Designing a minibinder against a phage gp36-like protein

An arginine juts from a helix of the bacterial phage gp36-like protein, where two acidic side chains of our starting minibinder meet it. Around it lie more helices and loops bearing aromatic residues. All structures and binding effects here are model predictions, so experiments might show something different.

The target sequence is: MYCTIQQLEDRLTVPMLGQRIPETGAERTRVLTSYIERASSHIDSRLAVKHVTPAPASKLLEDICLTVCLWQIEADRGSYSEKMPSRVQIPYDEAMKTLTDLASGRIDLPGLVDAEGAAAGLVVRSPVALFNPDSPGMEFF

The starting binder, with 67 residues and two helices, is: HHHRPRVSLRAFLDFMRDQARKLVREIRRQIRRASAGNLRRTRLDIRAAILDFEDFSRLALRRFLAQ

Backbone model:
Amino acid sequence: MYCTIQQLEDRLTVPMLGQRIPETGAERTRVLTSYIERASSHIDSRLAVKHVTPAPASKLLEDICLTVCLWQIEADRGSYSEKMPSRVQIPYDEAMKTLTDLASGRIDLPGLVDAEGAAAGLVVRSPVALFNPDSPGMEFF
Amino acid sequence: HHHRPRVSLRAFLDFMRDQARKLVREIRRQIRRASAGNLRRTRLDIRAAILDFEDFSRLALRRFLAQ
């Protein structure tokens, strides 16, 4: 896991975001843990092709994890009568680009260890992911 | 443009069906390449495709409903 429940809670003190998670007690803990686990899987699935995972703790990976969590919370629980707010969409797009750059080696992160038997080529994920906001067809809506 | 023609429900469902078929093709491609020497890589690539498809589907649905 690349971020903590408390770190996510700190981000949810913003009322527009916090209202998306009305659960309390143990149910709140289960919901937030589920978002953190899914966001951490996004990070691991990209880094692990060439690198040992979990990667060492870092502010960068912490921020990416939290950004993905907030995006997923808004996607699940936000108003469907409105488009995804730029305040969550733009950071998500930047986080996913940064992950792609880390995975390919375009950006270095201190402490990343090459996985034994890593492929010679940079076949982590294509720079053009199979599914992304810029995919053909998405421009129509 | 401040006004765009709405995407019909049928067009949206056709679009999403086509995207789901892309996911299935990618998973089949990864399984065809699977071997004892690359099982970890194959599992991770399949997982990434599924996670990306889920996020993509949420976004596409959100955009369709918000049009």

Each variant is compared with the reference, the best design so far. Mutations always refer to the binder.

What does Asp45Ile do? The modelled interaction gets much stronger. The aspartate only grazes the target's Val49 and Arg125, whereas isoleucine rests against Val49 and Pro127. A nonpolar side chain probably suits these neighbours better than a charge that prefers water. This variant becomes the reference.

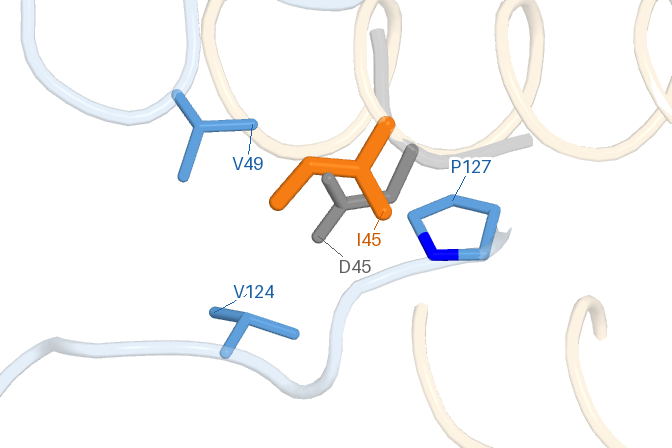
Asp45Ile near target Val49, Val124 and Pro127, with the old side chain gray, the new one orange and the target's residues blue. Each close-up shows one of several predicted models, with close polar atoms joined by dashes; the text goes by what most predictions agree on, which may be fewer bonds.

How does Ile45Leu/Ala48Asp/Glu54Arg/Leu65Asp fare? It is predicted to bind far worse, with no reliable placement on the target. Glu54Arg turns a salt-bridge partner of the target's Arg38 into a like charge, and Leu65Asp puts a charge where leucine touches the target's Tyr80. Either could hurt, but the mutations cannot be judged separately.

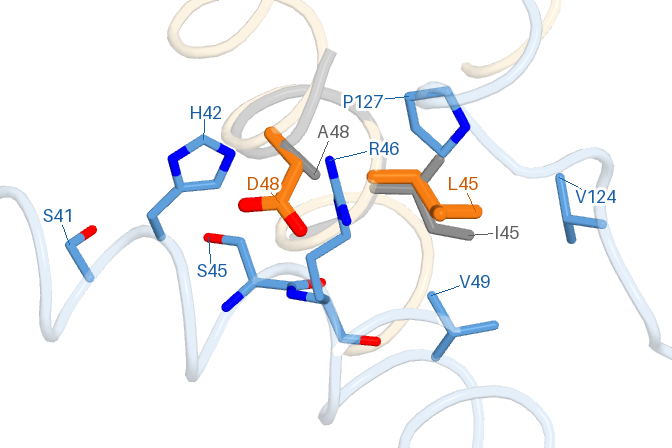
Ala48Asp and Ile45Leu laid onto the reference pose, near target Ser45, Arg46, Val49 and Pro127.

What about Arg4Ala, in the binder's opening loop? Predicted binding is about the same. Arginine hydrogen-bonds to the backbone of target Glu139 and Phe141, but also sits near the positive Lys83. Alanine makes no lasting contact, so the gains and costs of arginine may roughly cancel.

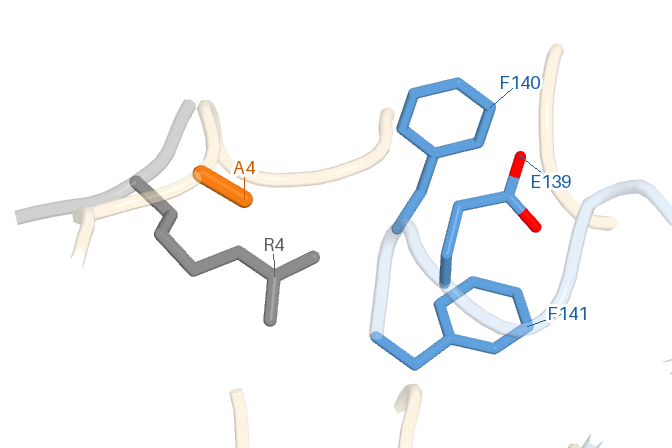
Arg4Ala beside target Glu139, Phe140 and Phe141.

What happens with Leu23Tyr/Glu26Arg/Ile45Tyr/Phe56Tyr? The predicted effect is negative. Tyr23 adds contact with the target's Leu130, which Arg26 also touches, but Tyr45 leaves Val49 for Val124 and Arg125, and Tyr56 loses Ser135. The larger, more polar tyrosines may fit less well, though none is tested alone.

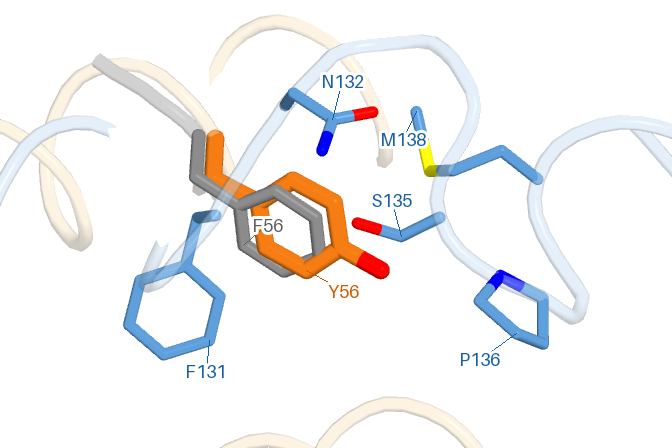
Phe56Tyr among target Phe131, Asn132, Ser135 and Met138.

Does Ala48Arg make a difference? The modelled interaction is essentially unchanged. Alanine touches the target's Ser45, while arginine lies against its Arg46. There seems to be room for a long side chain here, with little to gain from this one.

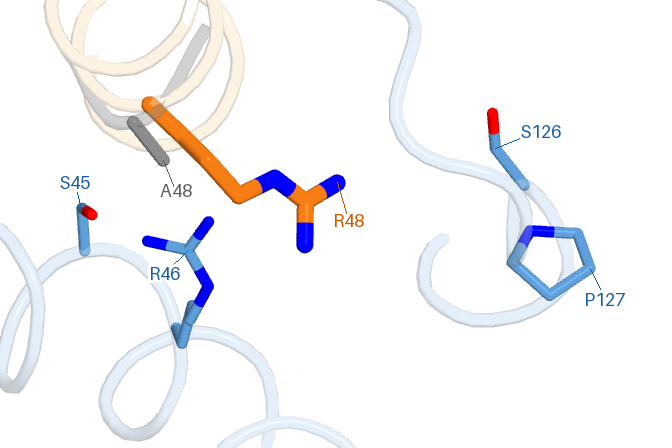
Ala48Arg near target Ser45, Arg46 and Pro127.

Where does Arg41Ala/Glu54Pro/Arg63Met/Ala66Arg lead? Predicted binding gets far weaker, and the binder finds no dependable pose. In the reference, these positions contact the target's Val49, Arg38, Met138 and Lys83, among others. Glu54Pro is a plausible culprit, since proline cannot form the Arg38 salt bridge and tends to break helices.

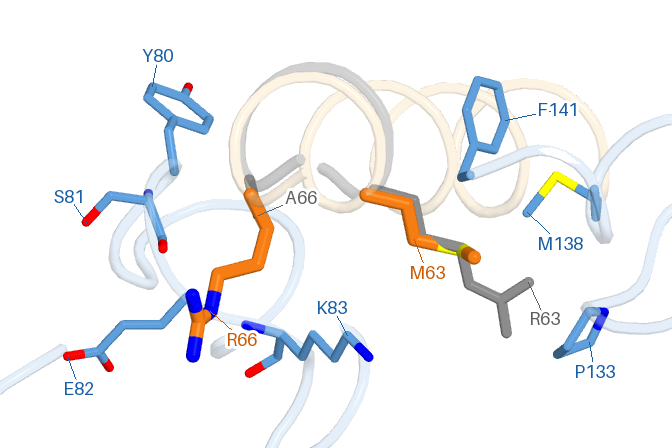
Ala66Arg and Arg63Met near target Glu82, Lys83, Met138 and Phe141.

And Val7Ala/Leu51Asp/Asp52Asn/Arg58Gln? The predicted effect is strongly negative, leaving the pose uncertain. Leu51 had nestled against the target's Arg38 and His42, and Val7 against Phe141. Neutralizing Asp52 and Arg58 also rules out their salt bridges to target Arg46 and Asp76. These losses may well add up.

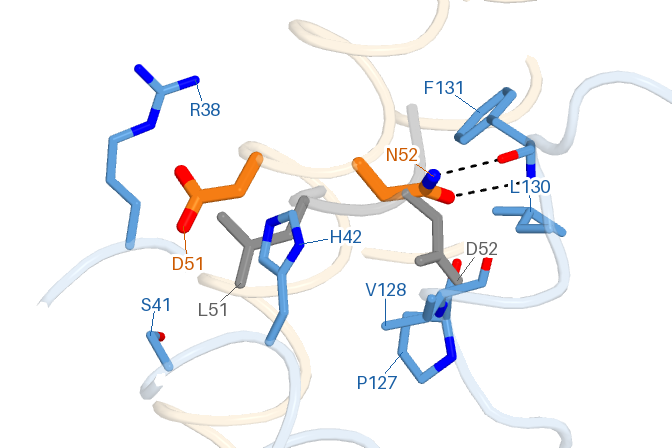
Asp52Asn and Leu51Asp near target Arg38, Ser41, His42 and Phe131.

What comes of Arg4Leu? It is predicted to bind about as well as the reference. Like alanine, leucine gives up the hydrogen bonds to the target's tail without settling anywhere else. This position appears to contribute little.

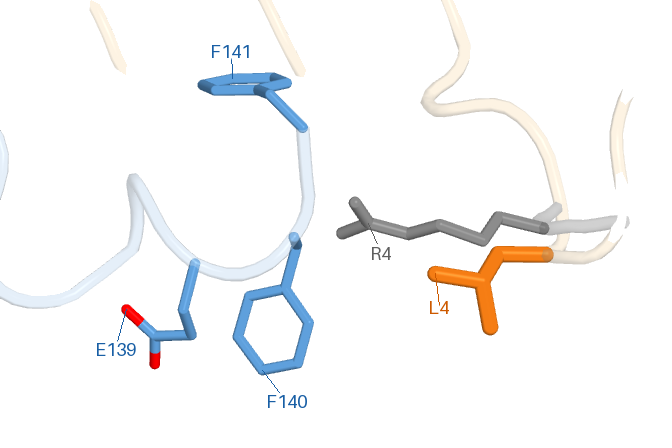
Arg4Leu beside target Glu139, Phe140 and Phe141.

How about Arg33Trp/Leu44Arg/Ile45Tyr/Leu51His? The modelled interaction gets much weaker, and no trustworthy pose emerges. Arg33 hardly reaches the target, but Leu44, Ile45 and Leu51 lie against its Ala48, Val49 and His42, respectively. Making all three more polar probably spoils that packing.

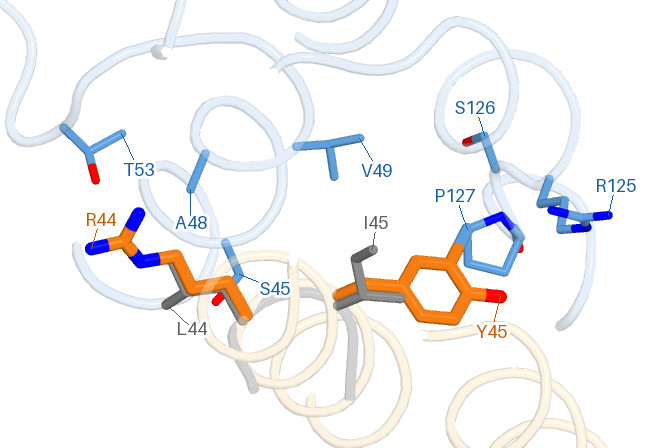
Ile45Tyr and Leu44Arg near target Ser45, Ala48, Val49 and Pro127.

What does Ala66Ser change? The predicted effect is positive. Serine touches the target's Glu82 and Lys83 just as alanine does, while the binder's Arg62 gains a hydrogen bond to the Lys83 backbone and contact with Glu74. The benefit may therefore be indirect, with the helix end sitting better against this polar loop. Ser66 joins the reference.

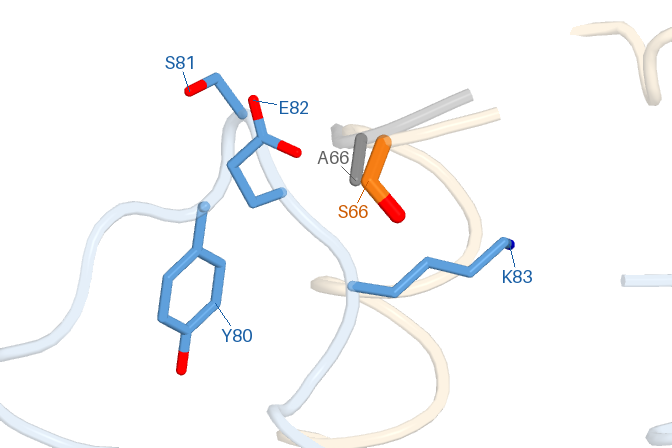
Ala66Ser beside target Tyr80, Ser81, Glu82 and Lys83.

What is the effect of Ile45Val/Asp52Asn/Glu54Tyr/Arg62Asp? This variant is predicted to bind much worse and cannot be placed with confidence. It shortens the side chain at 45 and removes the charges that pair with the target's Arg46 and Arg38. It also swaps Arg62, the partner of target Glu74, for an acid that would probably repel it.

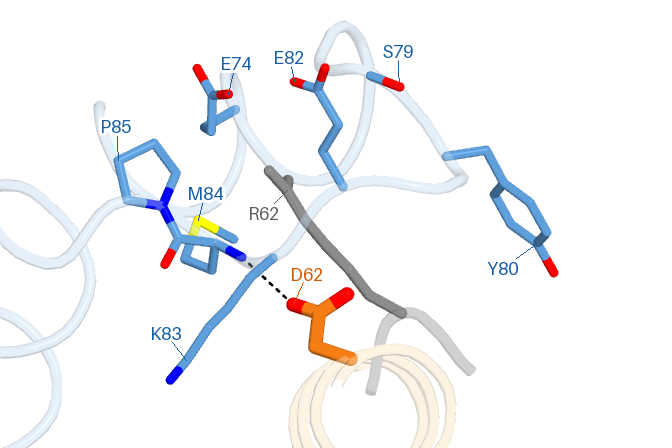
Arg62Asp near target Glu74, Ser79, Glu82 and Lys83.

What does Arg62Val do by itself? The modelled interaction gets weaker. Arginine forms a salt bridge with the target's Glu74 and hydrogen-bonds to the backbone of Glu74, Ser79, Glu82 and Lys83. Valine touches Tyr80, Lys83 and Met84 but makes none of those bonds, suggesting that this pocket favors a long, positive hydrogen-bond donor.

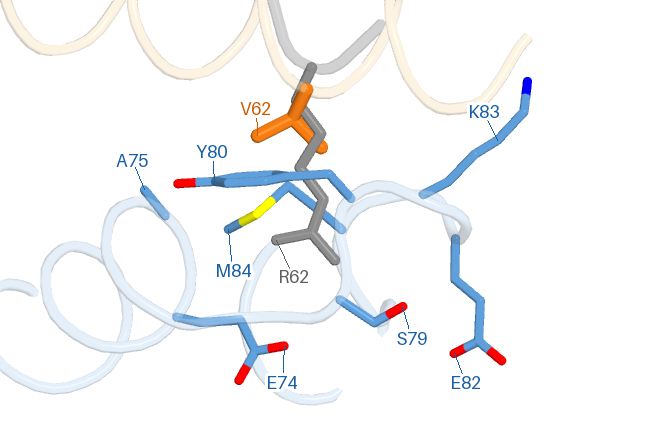
Arg62Val among target Glu74, Tyr80, Lys83 and Met84.

How does Gln19Leu, on the first helix, turn out? The predicted effect is neutral. Leucine settles against the target's Phe131, which glutamine only brushes. Meanwhile the binder's Val7 and Phe12 lose touch with target Phe141, perhaps offsetting the gain.

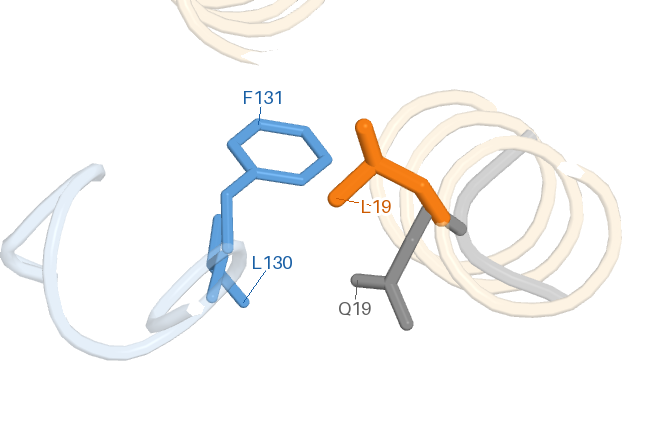
Gln19Leu beside target Leu130 and Phe131.

What follows from Arg29Lys/Leu59Ile/Ala60Ser/Arg63Met? It is predicted to bind worse. Ile59 touches the target's Met84 in place of Trp71, Gln89, Pro133 and Met138, and Ser60 all but loses Met138. Met63 keeps the old contacts, and position 29 is marginal either way. Looser packing may be responsible, but no single mutation can be blamed.

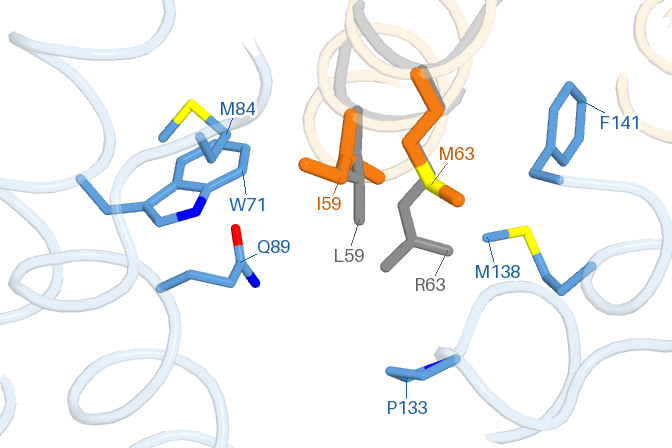
Leu59Ile and Arg63Met near target Trp71, Met84, Met138 and Phe141.

Does Ala60Met shift the balance? The modelled interaction stays about level. Methionine reaches the target's Pro133 and Phe141, but positions 56, 59 and 60 all lose Met138. This looks like a trade of one nonpolar surface for another.

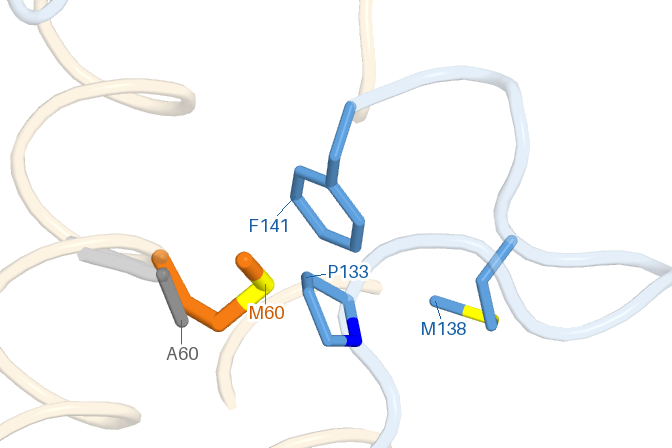
Ala60Met near target Pro133, Met138 and Phe141.

And Leu65Val? Predicted binding hardly moves. Both side chains lean on the target's Tyr80, so a smaller nonpolar residue seems sufficient.

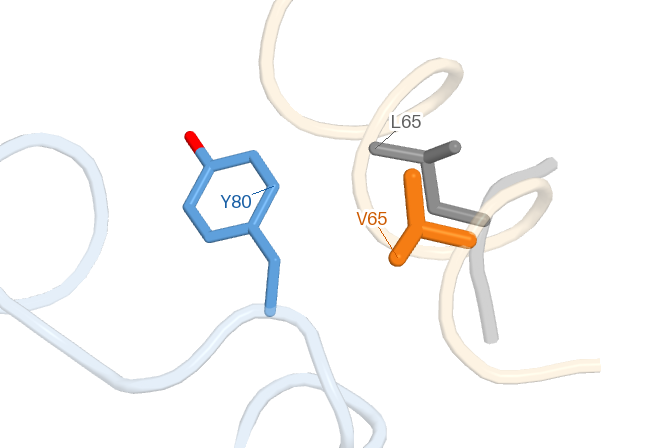
Leu65Val beside target Tyr80.

What happens with Leu59Val? The predicted effect is again neutral. Valine keeps the target's Trp71 but loses Gln89, Pro133 and Met138, while the binder's Arg58 and Arg62 pick up nearby contacts. Leucine's wider reach is apparently dispensable, which cautions against blaming position 59 for the earlier decline with isoleucine.

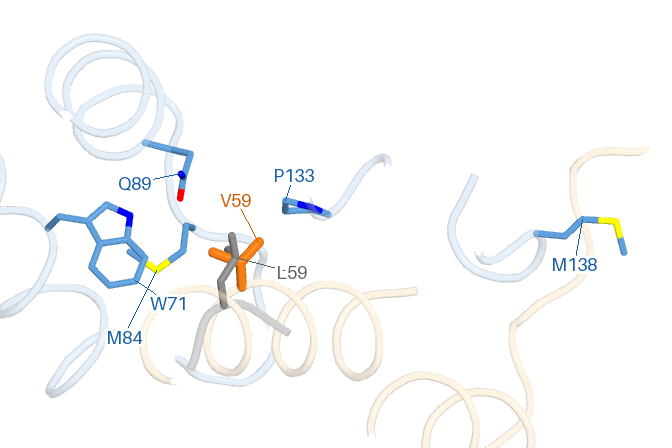
Leu59Val among target Trp71, Met84, Gln89, Pro133 and Met138.

What does Arg29Trp/Arg41Lys/Ile45Leu/Ala60Met bring? It is predicted to bind better and becomes the reference. Lys41 hydrogen-bonds to the backbone of target Val49, where arginine bonded to that of Glu116. Leu45 keeps Val49 and exchanges Pro127 for Leu122 and Val124. Met60 moves from Met138 to Pro133, Trp29 only skims Arg125, and the binder's Glu26 gains a salt bridge to that arginine. Closer packing around Val49 may explain the gain, although only Ala60Met has been tested alone, with no clear effect.

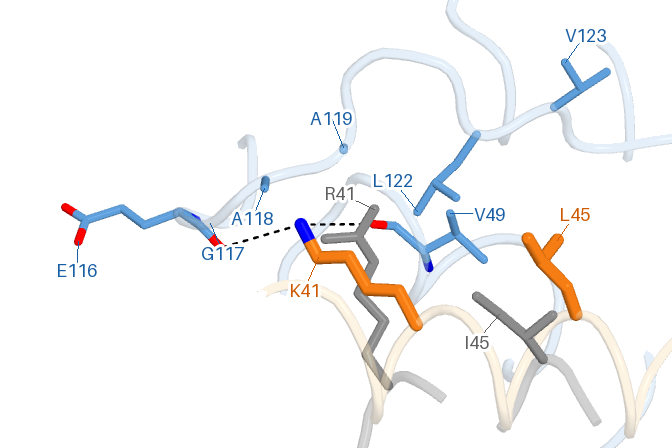
Arg41Lys and Ile45Leu near target Val49, Glu116 and Leu122.

The best design overall thus carries Arg29Trp/Arg41Lys/Asp45Leu/Ala60Met/Ala66Ser relative to the start, and is predicted to bind far better, in a confidently modelled pose.

Its sequence is: HHHRPRVSLRAFLDFMRDQARKLVREIRWQIRRASAGNLRKTRLLIRAAILDFEDFSRLMLRRFLSQ

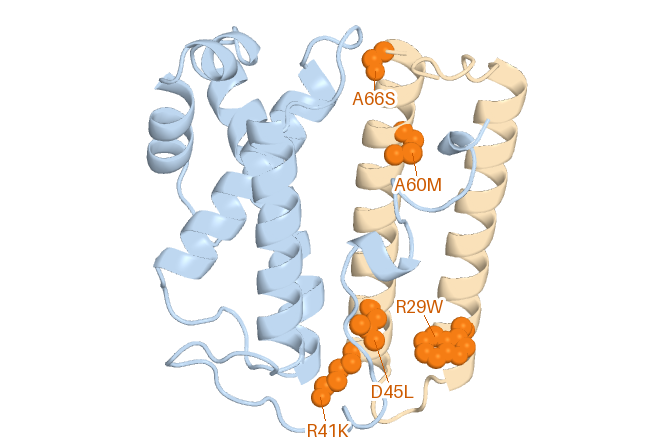
The whole final complex, with the target pale blue, the binder pale orange and the side chains that differ from the start as orange spheres.

For this target, the predictions favor an interface carried mainly by the binder's second helix. Position 45 wants an aliphatic side chain, isoleucine or leucine, against the target's Val49. Position 62 wants arginine to engage target Glu74 and the adjoining loop, and serine is preferred to alanine at 66. Between them, the best design keeps Leu51 against target His42, acids at 52, 54 and 55 facing Arg46 and Arg38, and Arg58 facing Asp76, while Phe53 and Phe56 cover Phe131. The evidence for these is less direct, as none is mutated alone, but every variant that alters Leu51 or Glu54 loses its modelled pose.

The predictions leave more freedom at 4, 19 and 48, and accept different nonpolar residues at 59, 60 and 65. They argue against aspartate at 45, against giving up Arg62, and against combinations that strip away the central salt bridges or make the packing residues polar.